The target was a bacterial toxin of the BrnT family, the toxic partner in a toxin–antitoxin pair. The binder's site spanned a strand from which an acidic and basic loop emerged, the neighboring strands, and a helix near the C-terminus.

Target sequence: MKLVWDTQKRNKNLQKHGLAFEDADQVFMRPTLEFLDDRFEYGEDRWIAIGMLGVQCVALVYTEQGEALRVISMRKATKEEQNAYEKAVLF

The binder was an antibody Fv with a heavy chain (HC) and a light chain (LC), each numbered sequentially rather than by an antibody scheme.

Starting design: VH: EVKLEESGGGLVQPGGSMKLSCVASGITFGNVLMSWVRQSPEKGLEWVAEIFTKTDNYATHYAASVKGRFTISRDDSKSSVYLQMNNLRPEDTGIYYCTTSDYYLRASPYWGQGTSLTVSS VL: DIVLTQSPASLAVSLGQRATISCRASESLGRGYRNNMNWFQQRPGQPPKLLIYAIKRLESGVPARFSGSGSGTDFSLNIHPMEEDDTAMYFCQQGISRPQTFGGGTKLEIK

All structures and effects on binding described here came from prediction, not from laboratory measurement. Each candidate was compared with its parent, the best design up to that point. Residues marked HC or LC belong to the binder, and all others to the target.

## HC Leu105 to phenylalanine

The first candidate carried phenylalanine in place of HC Leu105, a CDR-H3 residue that lay against Leu33 and Lys87. Predicted binding was essentially unchanged, and the starting design remained the parent. The ring kept the Leu33 contact and met Ala88 instead of Lys87, suggesting that either hydrophobic side chain could fill this space.

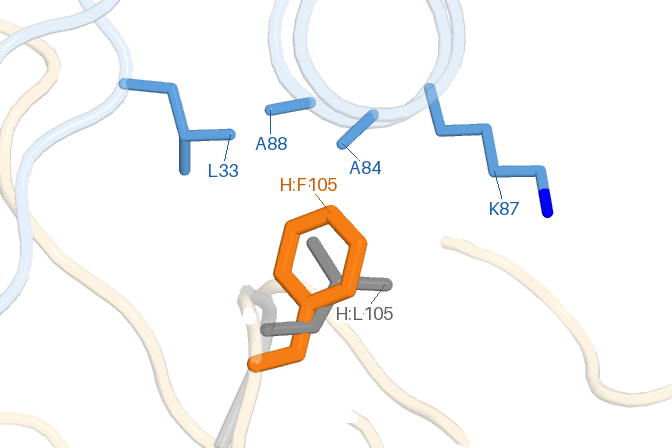
Phenylalanine (orange) in place of HC Leu105 (gray), with target residues Leu33, Ala84, Lys87 and Ala88 in blue. These views use one predicted model apiece and draw its polar contacts as dashes; the text counts only contacts that most of the models share.

## HC Tyr104 to serine

Serine was introduced in place of HC Tyr104, whose ring rested against Phe35, Glu80, Glu81 and Ala84. The mutation was predicted to impair binding and was dropped. The complex could not be modelled with confidence, but serine was probably too small to bridge the target's strand and helix as the ring had.

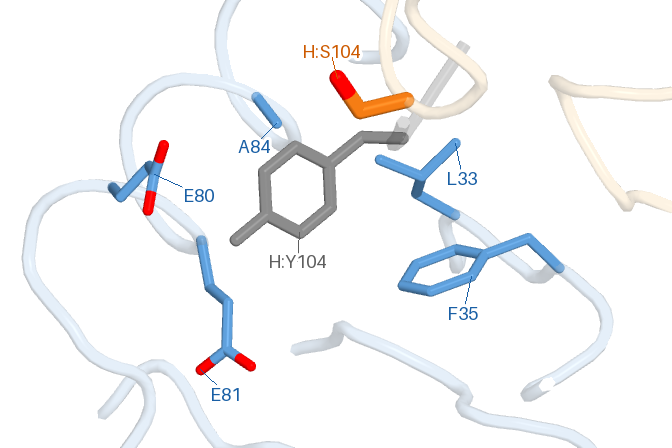
Serine in place of HC Tyr104, overlaid on the parent's pose near Phe35, Glu80, Glu81 and Ala84.

## LC Asn36 to glutamine

In CDR-L1, glutamine was tried in place of LC Asn36, which only grazed Leu33, Glu34 and Phe35. Predicted binding improved, and this candidate became the parent. Glutamine formed a hydrogen bond to the Glu34 backbone. Its extra methylene group likely brought the amide within reach of the strand, outweighing some lost CDR-L2 packing on Ala88 and Val89.

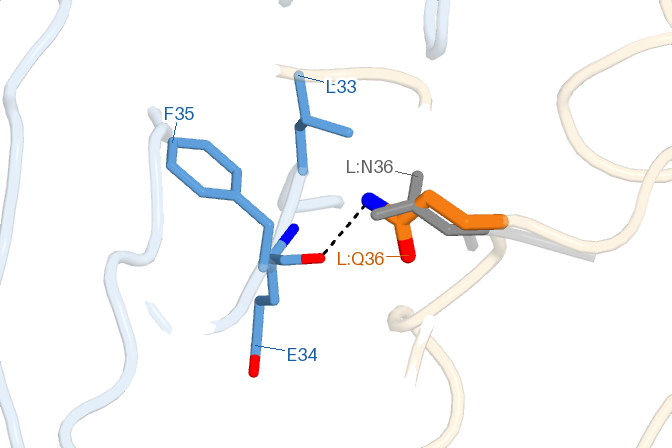
Glutamine in place of LC Asn36, beside Leu33, Glu34 and Phe35.

## LC Arg34 to glycine

This candidate had glycine in place of LC Arg34. The CDR-L1 arginine formed salt bridges with Glu34 and Glu64, lay against Trp47 and hydrogen-bonded to Tyr62. The modelled interaction got weaker, so the parent was kept. Glycine merely brushed Leu33 and Ala88 in a shifted pose. LC Arg31 took up a salt bridge to Glu64, but apparently could not make up for the missing side chain.

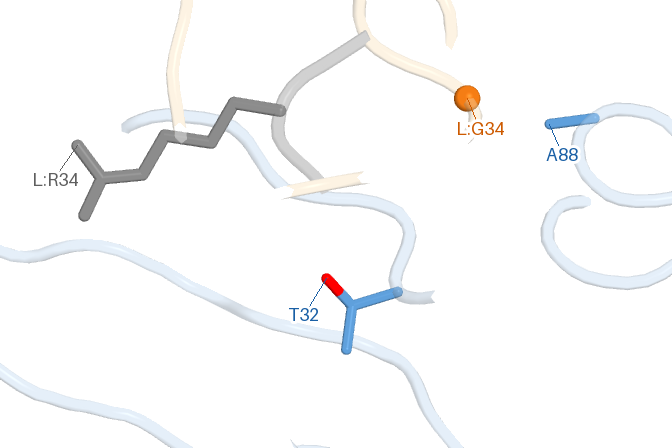
Glycine in place of LC Arg34, with the parent overlaid on the new pose near Thr32 and Ala88.

## HC Arg106 to glutamine

Glutamine was placed in CDR-H3 in place of HC Arg106, which paired with Asp38 and hydrogen-bonded to the Leu36 backbone. Predicted binding stayed about level, and the mutation was not retained. Glutamine made no lasting contact with the target, but HC Tyr103 gained a hydrogen bond to the Leu36 backbone. That may have compensated, and the salt bridge appeared dispensable in this setting.

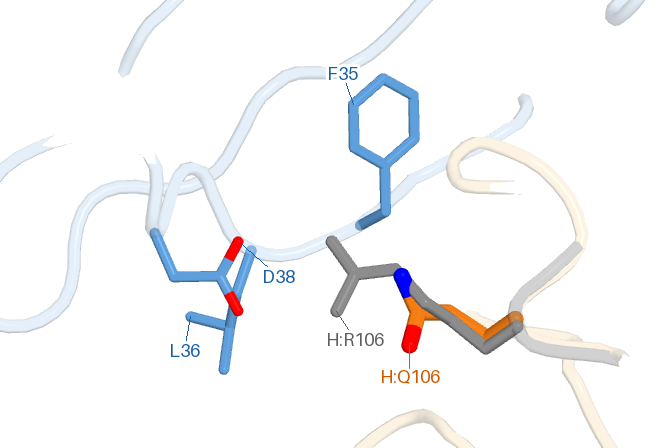
Glutamine in place of HC Arg106, near Phe35, Leu36 and Asp38.

## LC Arg34 to leucine

Leucine in place of LC Arg34 put a hydrophobic group where arginine had engaged Glu34, Glu64, Trp47 and Tyr62. The mutation was computed to be unfavorable and was set aside. Leucine lay against Ala88 and Val89 instead, with its backbone hydrogen-bonded to that of Thr32. These contacts were probably a poor exchange for charge pairing with the glutamates.

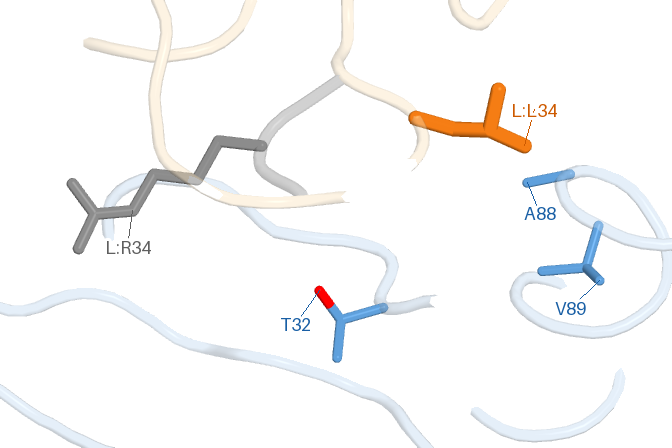
Leucine in place of LC Arg34, with the parent overlaid on the new pose near Thr32, Ala88 and Val89.

## LC Arg34 to tyrosine

With tyrosine in place of LC Arg34, a polar aromatic side chain was offered to the same acidic and aromatic patch. Predicted binding was reduced, and the parent stood. Tyrosine also settled against Ala88 and Val89, making backbone hydrogen bonds with Thr32 and Glu34, while HC Phe52 lost its hold on Asp38 and Arg39. Bulk and a hydroxyl group seemingly could not stand in for a positive charge.

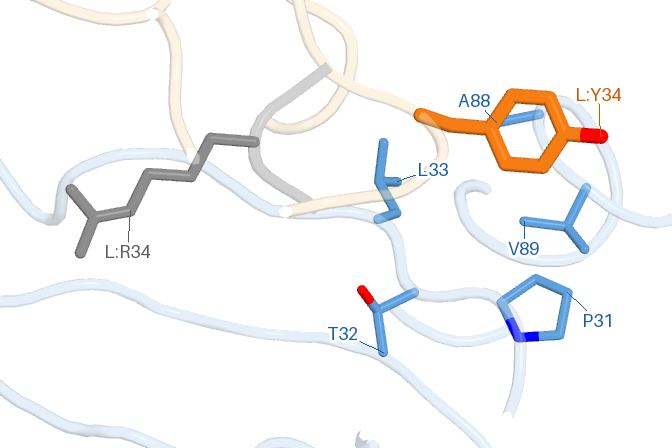
Tyrosine in place of LC Arg34, with the parent overlaid on the new pose near Thr32, Leu33, Ala88 and Val89.

## HC Tyr104 to arginine

Arginine was next tested in place of HC Tyr104, the ring that sat among Phe35, Glu80, Glu81 and Ala84. The modelled interaction became much weaker, and the candidate was discarded. No reliable pose emerged. Although the nearby glutamates might seem to invite a positive charge, the results with serine and arginine together suggested that this position depended on aromatic packing.

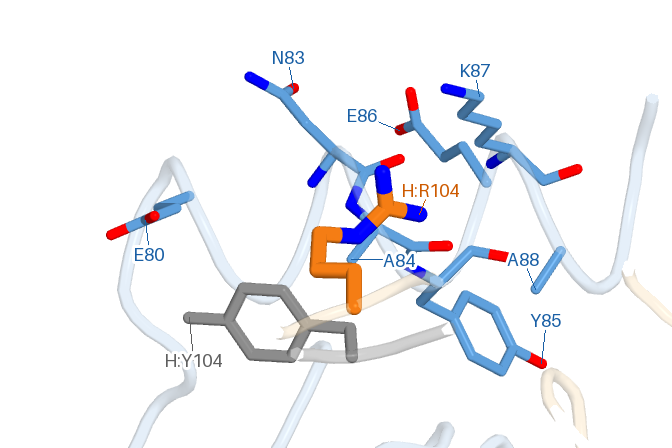
Arginine in place of HC Tyr104, overlaid on the parent's pose near Glu80, Ala84 and Lys87.

## LC Arg57 to asparagine

In CDR-L2, asparagine was put in place of LC Arg57, which hydrogen-bonded to the backbone of Ala88, Val89 and Phe91 and leaned on Phe91. There was no appreciable change in predicted binding, and arginine was kept. Asparagine held only the bond to Ala88, implying that the wider network at the target's C-terminus added little.

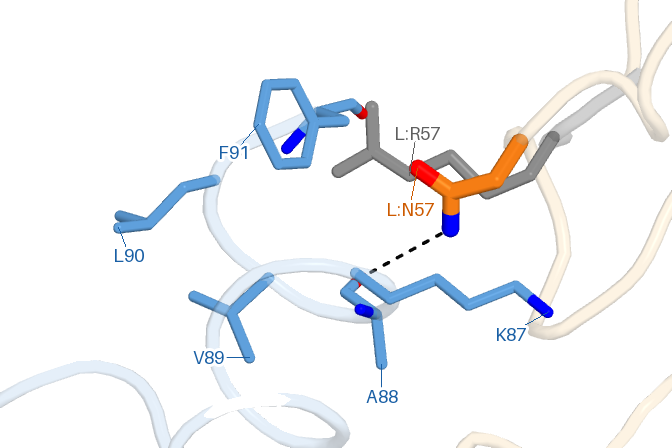
Asparagine in place of LC Arg57, alongside Ala88, Val89 and Phe91.

## LC Arg34 to glutamine

Glutamine in place of LC Arg34 presented a neutral amide where arginine had contacted Glu34, Glu64, Trp47 and Tyr62. This mutation was predicted to impair binding and was not carried forward. The pose was too uncertain for contacts to be assigned. Glutamine can donate hydrogen bonds, but it probably lacked the reach and charge needed here.

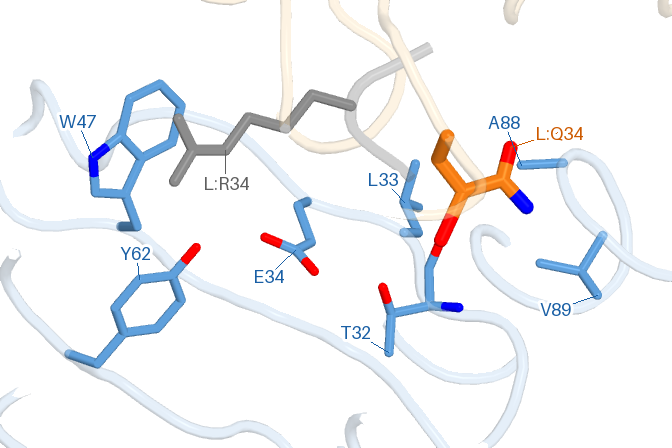
Glutamine in place of LC Arg34, shown with Glu34, Trp47 and Tyr62.

## LC Tyr53 to asparagine

Asparagine was substituted in place of LC Tyr53, a framework residue that rested on Lys87. Predicted binding was greatly reduced, leaving the parent in place. No trustworthy pose was obtained, and the lost contact alone hardly explained so large an effect. An aromatic ring suits the long aliphatic stem of lysine, and this one may also have supported the neighboring binder loops.

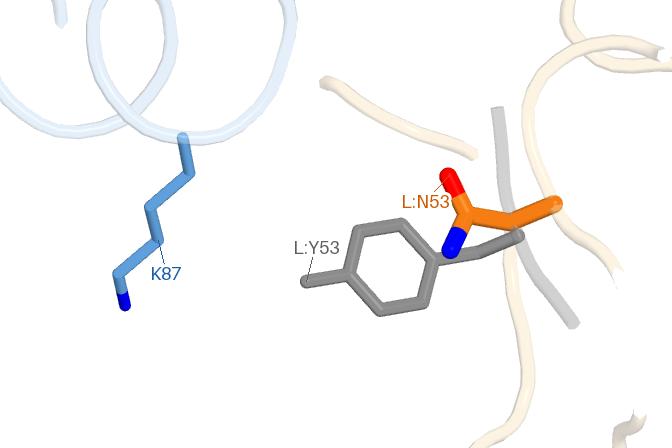
Asparagine in place of LC Tyr53, near Lys87.

## LC Tyr33 to glycine

The next candidate had glycine in place of LC Tyr33, a CDR-L1 residue lying against Thr32. The modelled interaction got stronger, and the candidate was adopted as the parent. Glycine made a backbone-to-backbone hydrogen bond with Glu34, while LC Arg31 gained packing on that same residue. Removing the ring and freeing the backbone probably let the loop settle closer to the target's strand.

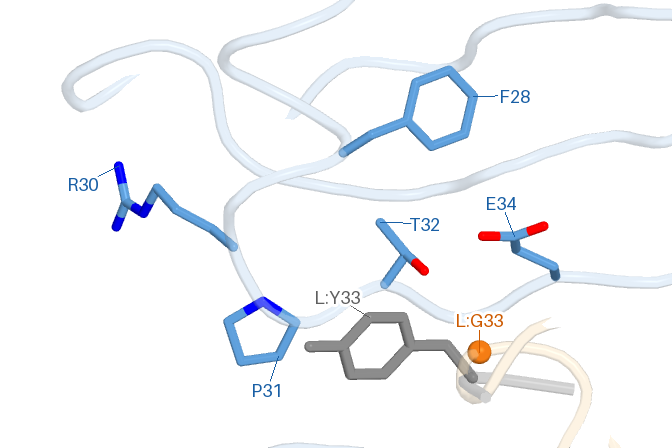
Glycine in place of LC Tyr33, beside Pro31, Thr32 and Glu34.

## LC Arg34 to isoleucine

Isoleucine was examined in place of LC Arg34, which in this parent lay against Glu34 and Trp47, bonded to Tyr62 and paired with Glu64. The mutation was computed to be highly unfavorable and was rejected. Isoleucine touched Leu33 and made a backbone hydrogen bond with Thr32, and the bond between LC Gly33 and Glu34 disappeared. As with the other uncharged replacements, losing the arginine seemed to leave the loop without its anchor.

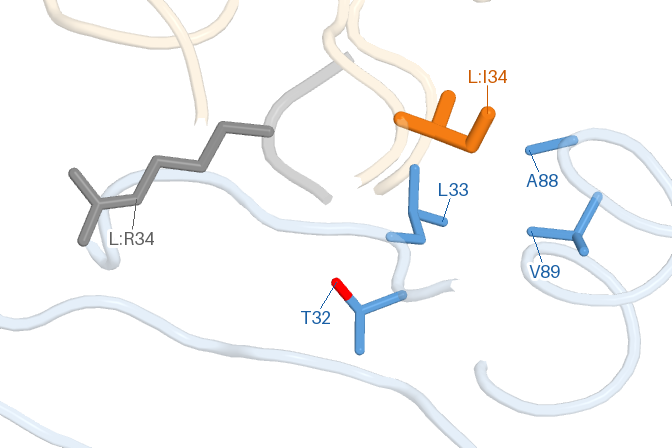
Isoleucine in place of LC Arg34, with the parent overlaid on the new pose near Thr32, Leu33, Ala88 and Val89.

## LC Tyr53 to leucine

Leucine in place of LC Tyr53 exchanged the ring on Lys87 for an aliphatic group. Predicted binding was reduced, and tyrosine was retained. Leucine had no persistent contact with the target, and LC Arg57 lost its hydrogen bonds to Ala88 and Val89. Taken with the asparagine result, this suggested that the size and flat shape of the ring mattered, beyond polarity or hydrophobicity alone.

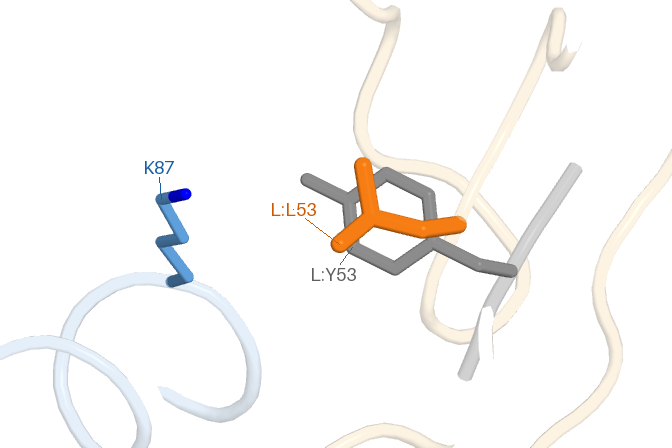
Leucine in place of LC Tyr53, near Lys87.

## HC Arg106 to leucine

Leucine was then tried in place of HC Arg106, the partner of Asp38 and the Leu36 backbone. The modelled interaction weakened sharply, and the parent was kept. Leucine did not engage the target, and HC Leu105 lost contact with Lys87. Because glutamine had been tolerated, albeit in an earlier parent, the missing salt bridge was an incomplete explanation. A nonpolar group may have been ill suited to these polar surroundings.

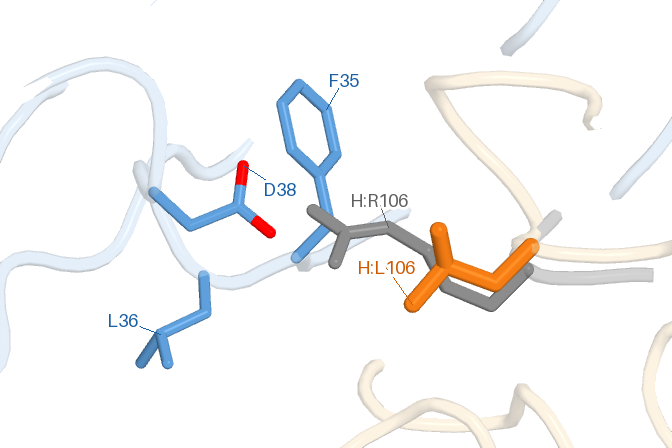
Leucine in place of HC Arg106, near Phe35, Leu36 and Asp38.

## LC Asn35 to leucine

This candidate carried leucine in place of LC Asn35, a CDR-L1 residue that by then only skimmed Leu33 and Ala88. The mutation was predicted to improve binding, and the candidate became the parent. Leucine made light contact with Thr32, Leu33, Glu34, Ala88 and Val89. Such faint contacts did not clearly account for the gain, though a nonpolar side chain may have better matched this largely hydrophobic patch.

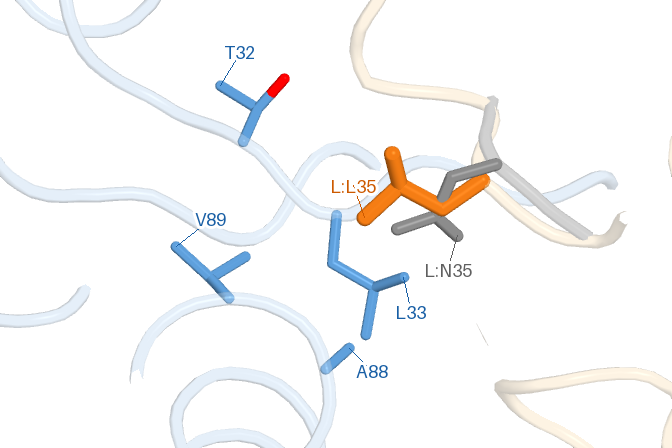
Leucine in place of LC Asn35, among Thr32, Leu33, Ala88 and Val89.

## LC Arg57 to lysine

Lysine was introduced in place of LC Arg57, which bonded to the backbone of Ala88, Val89 and Phe91 and lay against Ala88 and Phe91. Predicted binding was much the same, so the parent stood. Lysine kept only the hydrogen bond and packing with Phe91. As with asparagine, a reduced attachment to the C-terminus appeared sufficient.

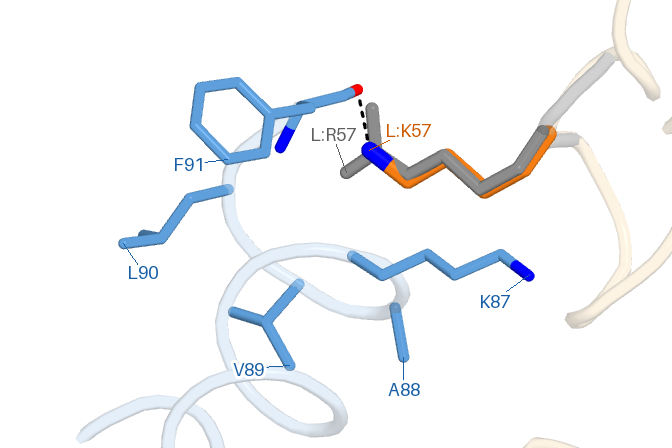
Lysine in place of LC Arg57, alongside Ala88, Val89 and Phe91.

## HC Ala107 to threonine

In CDR-H3, threonine was put in place of HC Ala107, which had no regular contact with the target. The mutation was computed to be roughly neutral and was not kept. Threonine likewise stayed clear of the target, which probably explained the lack of effect, although neighboring HC Arg106 gained packing on Phe35.

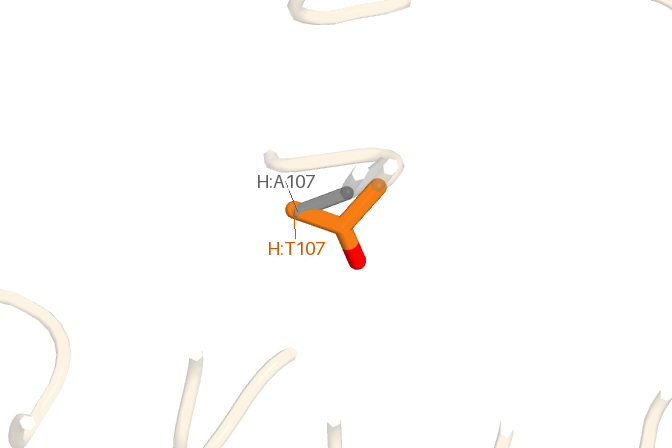
Threonine in place of HC Ala107, with no target residue close enough to be drawn.

## The resulting design and the target's preferences

The best design overall combined glycine in place of LC Tyr33, leucine in place of LC Asn35 and glutamine in place of LC Asn36, all in CDR-L1. Its predicted binding was far better than that of the starting design, and its interface was modelled with confidence.

Final design: VH: EVKLEESGGGLVQPGGSMKLSCVASGITFGNVLMSWVRQSPEKGLEWVAEIFTKTDNYATHYAASVKGRFTISRDDSKSSVYLQMNNLRPEDTGIYYCTTSDYYLRASPYWGQGTSLTVSS VL: DIVLTQSPASLAVSLGQRATISCRASESLGRGGRLQMNWFQQRPGQPPKLLIYAIKRLESGVPARFSGSGSGTDFSLNIHPMEEDDTAMYFCQQGISRPQTFGGGTKLEIK

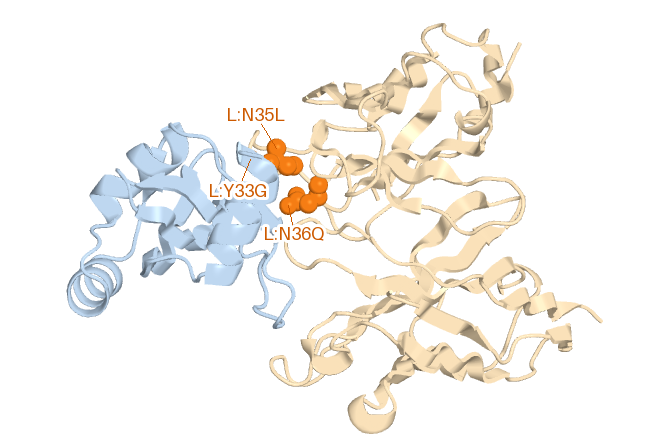
The final complex, with the target in pale blue, the binder in pale orange and the mutated side chains as orange spheres.

The predictions favored a long, positively charged side chain at LC position 34, reaching Glu34 and Glu64 beside Trp47 and Tyr62. They also favored tyrosine rings at HC position 104, between Phe35 and the helix, and at LC position 53, against Lys87. Around the arginine, the target's strand was best met by glycine at LC position 33 and glutamine at LC position 36, both hydrogen-bonding to the Glu34 backbone, with leucine at LC position 35 near the hydrophobic patch.

There was more latitude elsewhere: HC position 105 accepted leucine or phenylalanine, HC position 106 arginine or glutamine, HC position 107 alanine or threonine, and LC position 57 each polar side chain tried. The changes to avoid, on these predictions, were removing the charge of LC Arg34, replacing HC Tyr104 or LC Tyr53 with a nonaromatic residue, and putting a nonpolar side chain such as leucine at HC position 106, next to Asp38.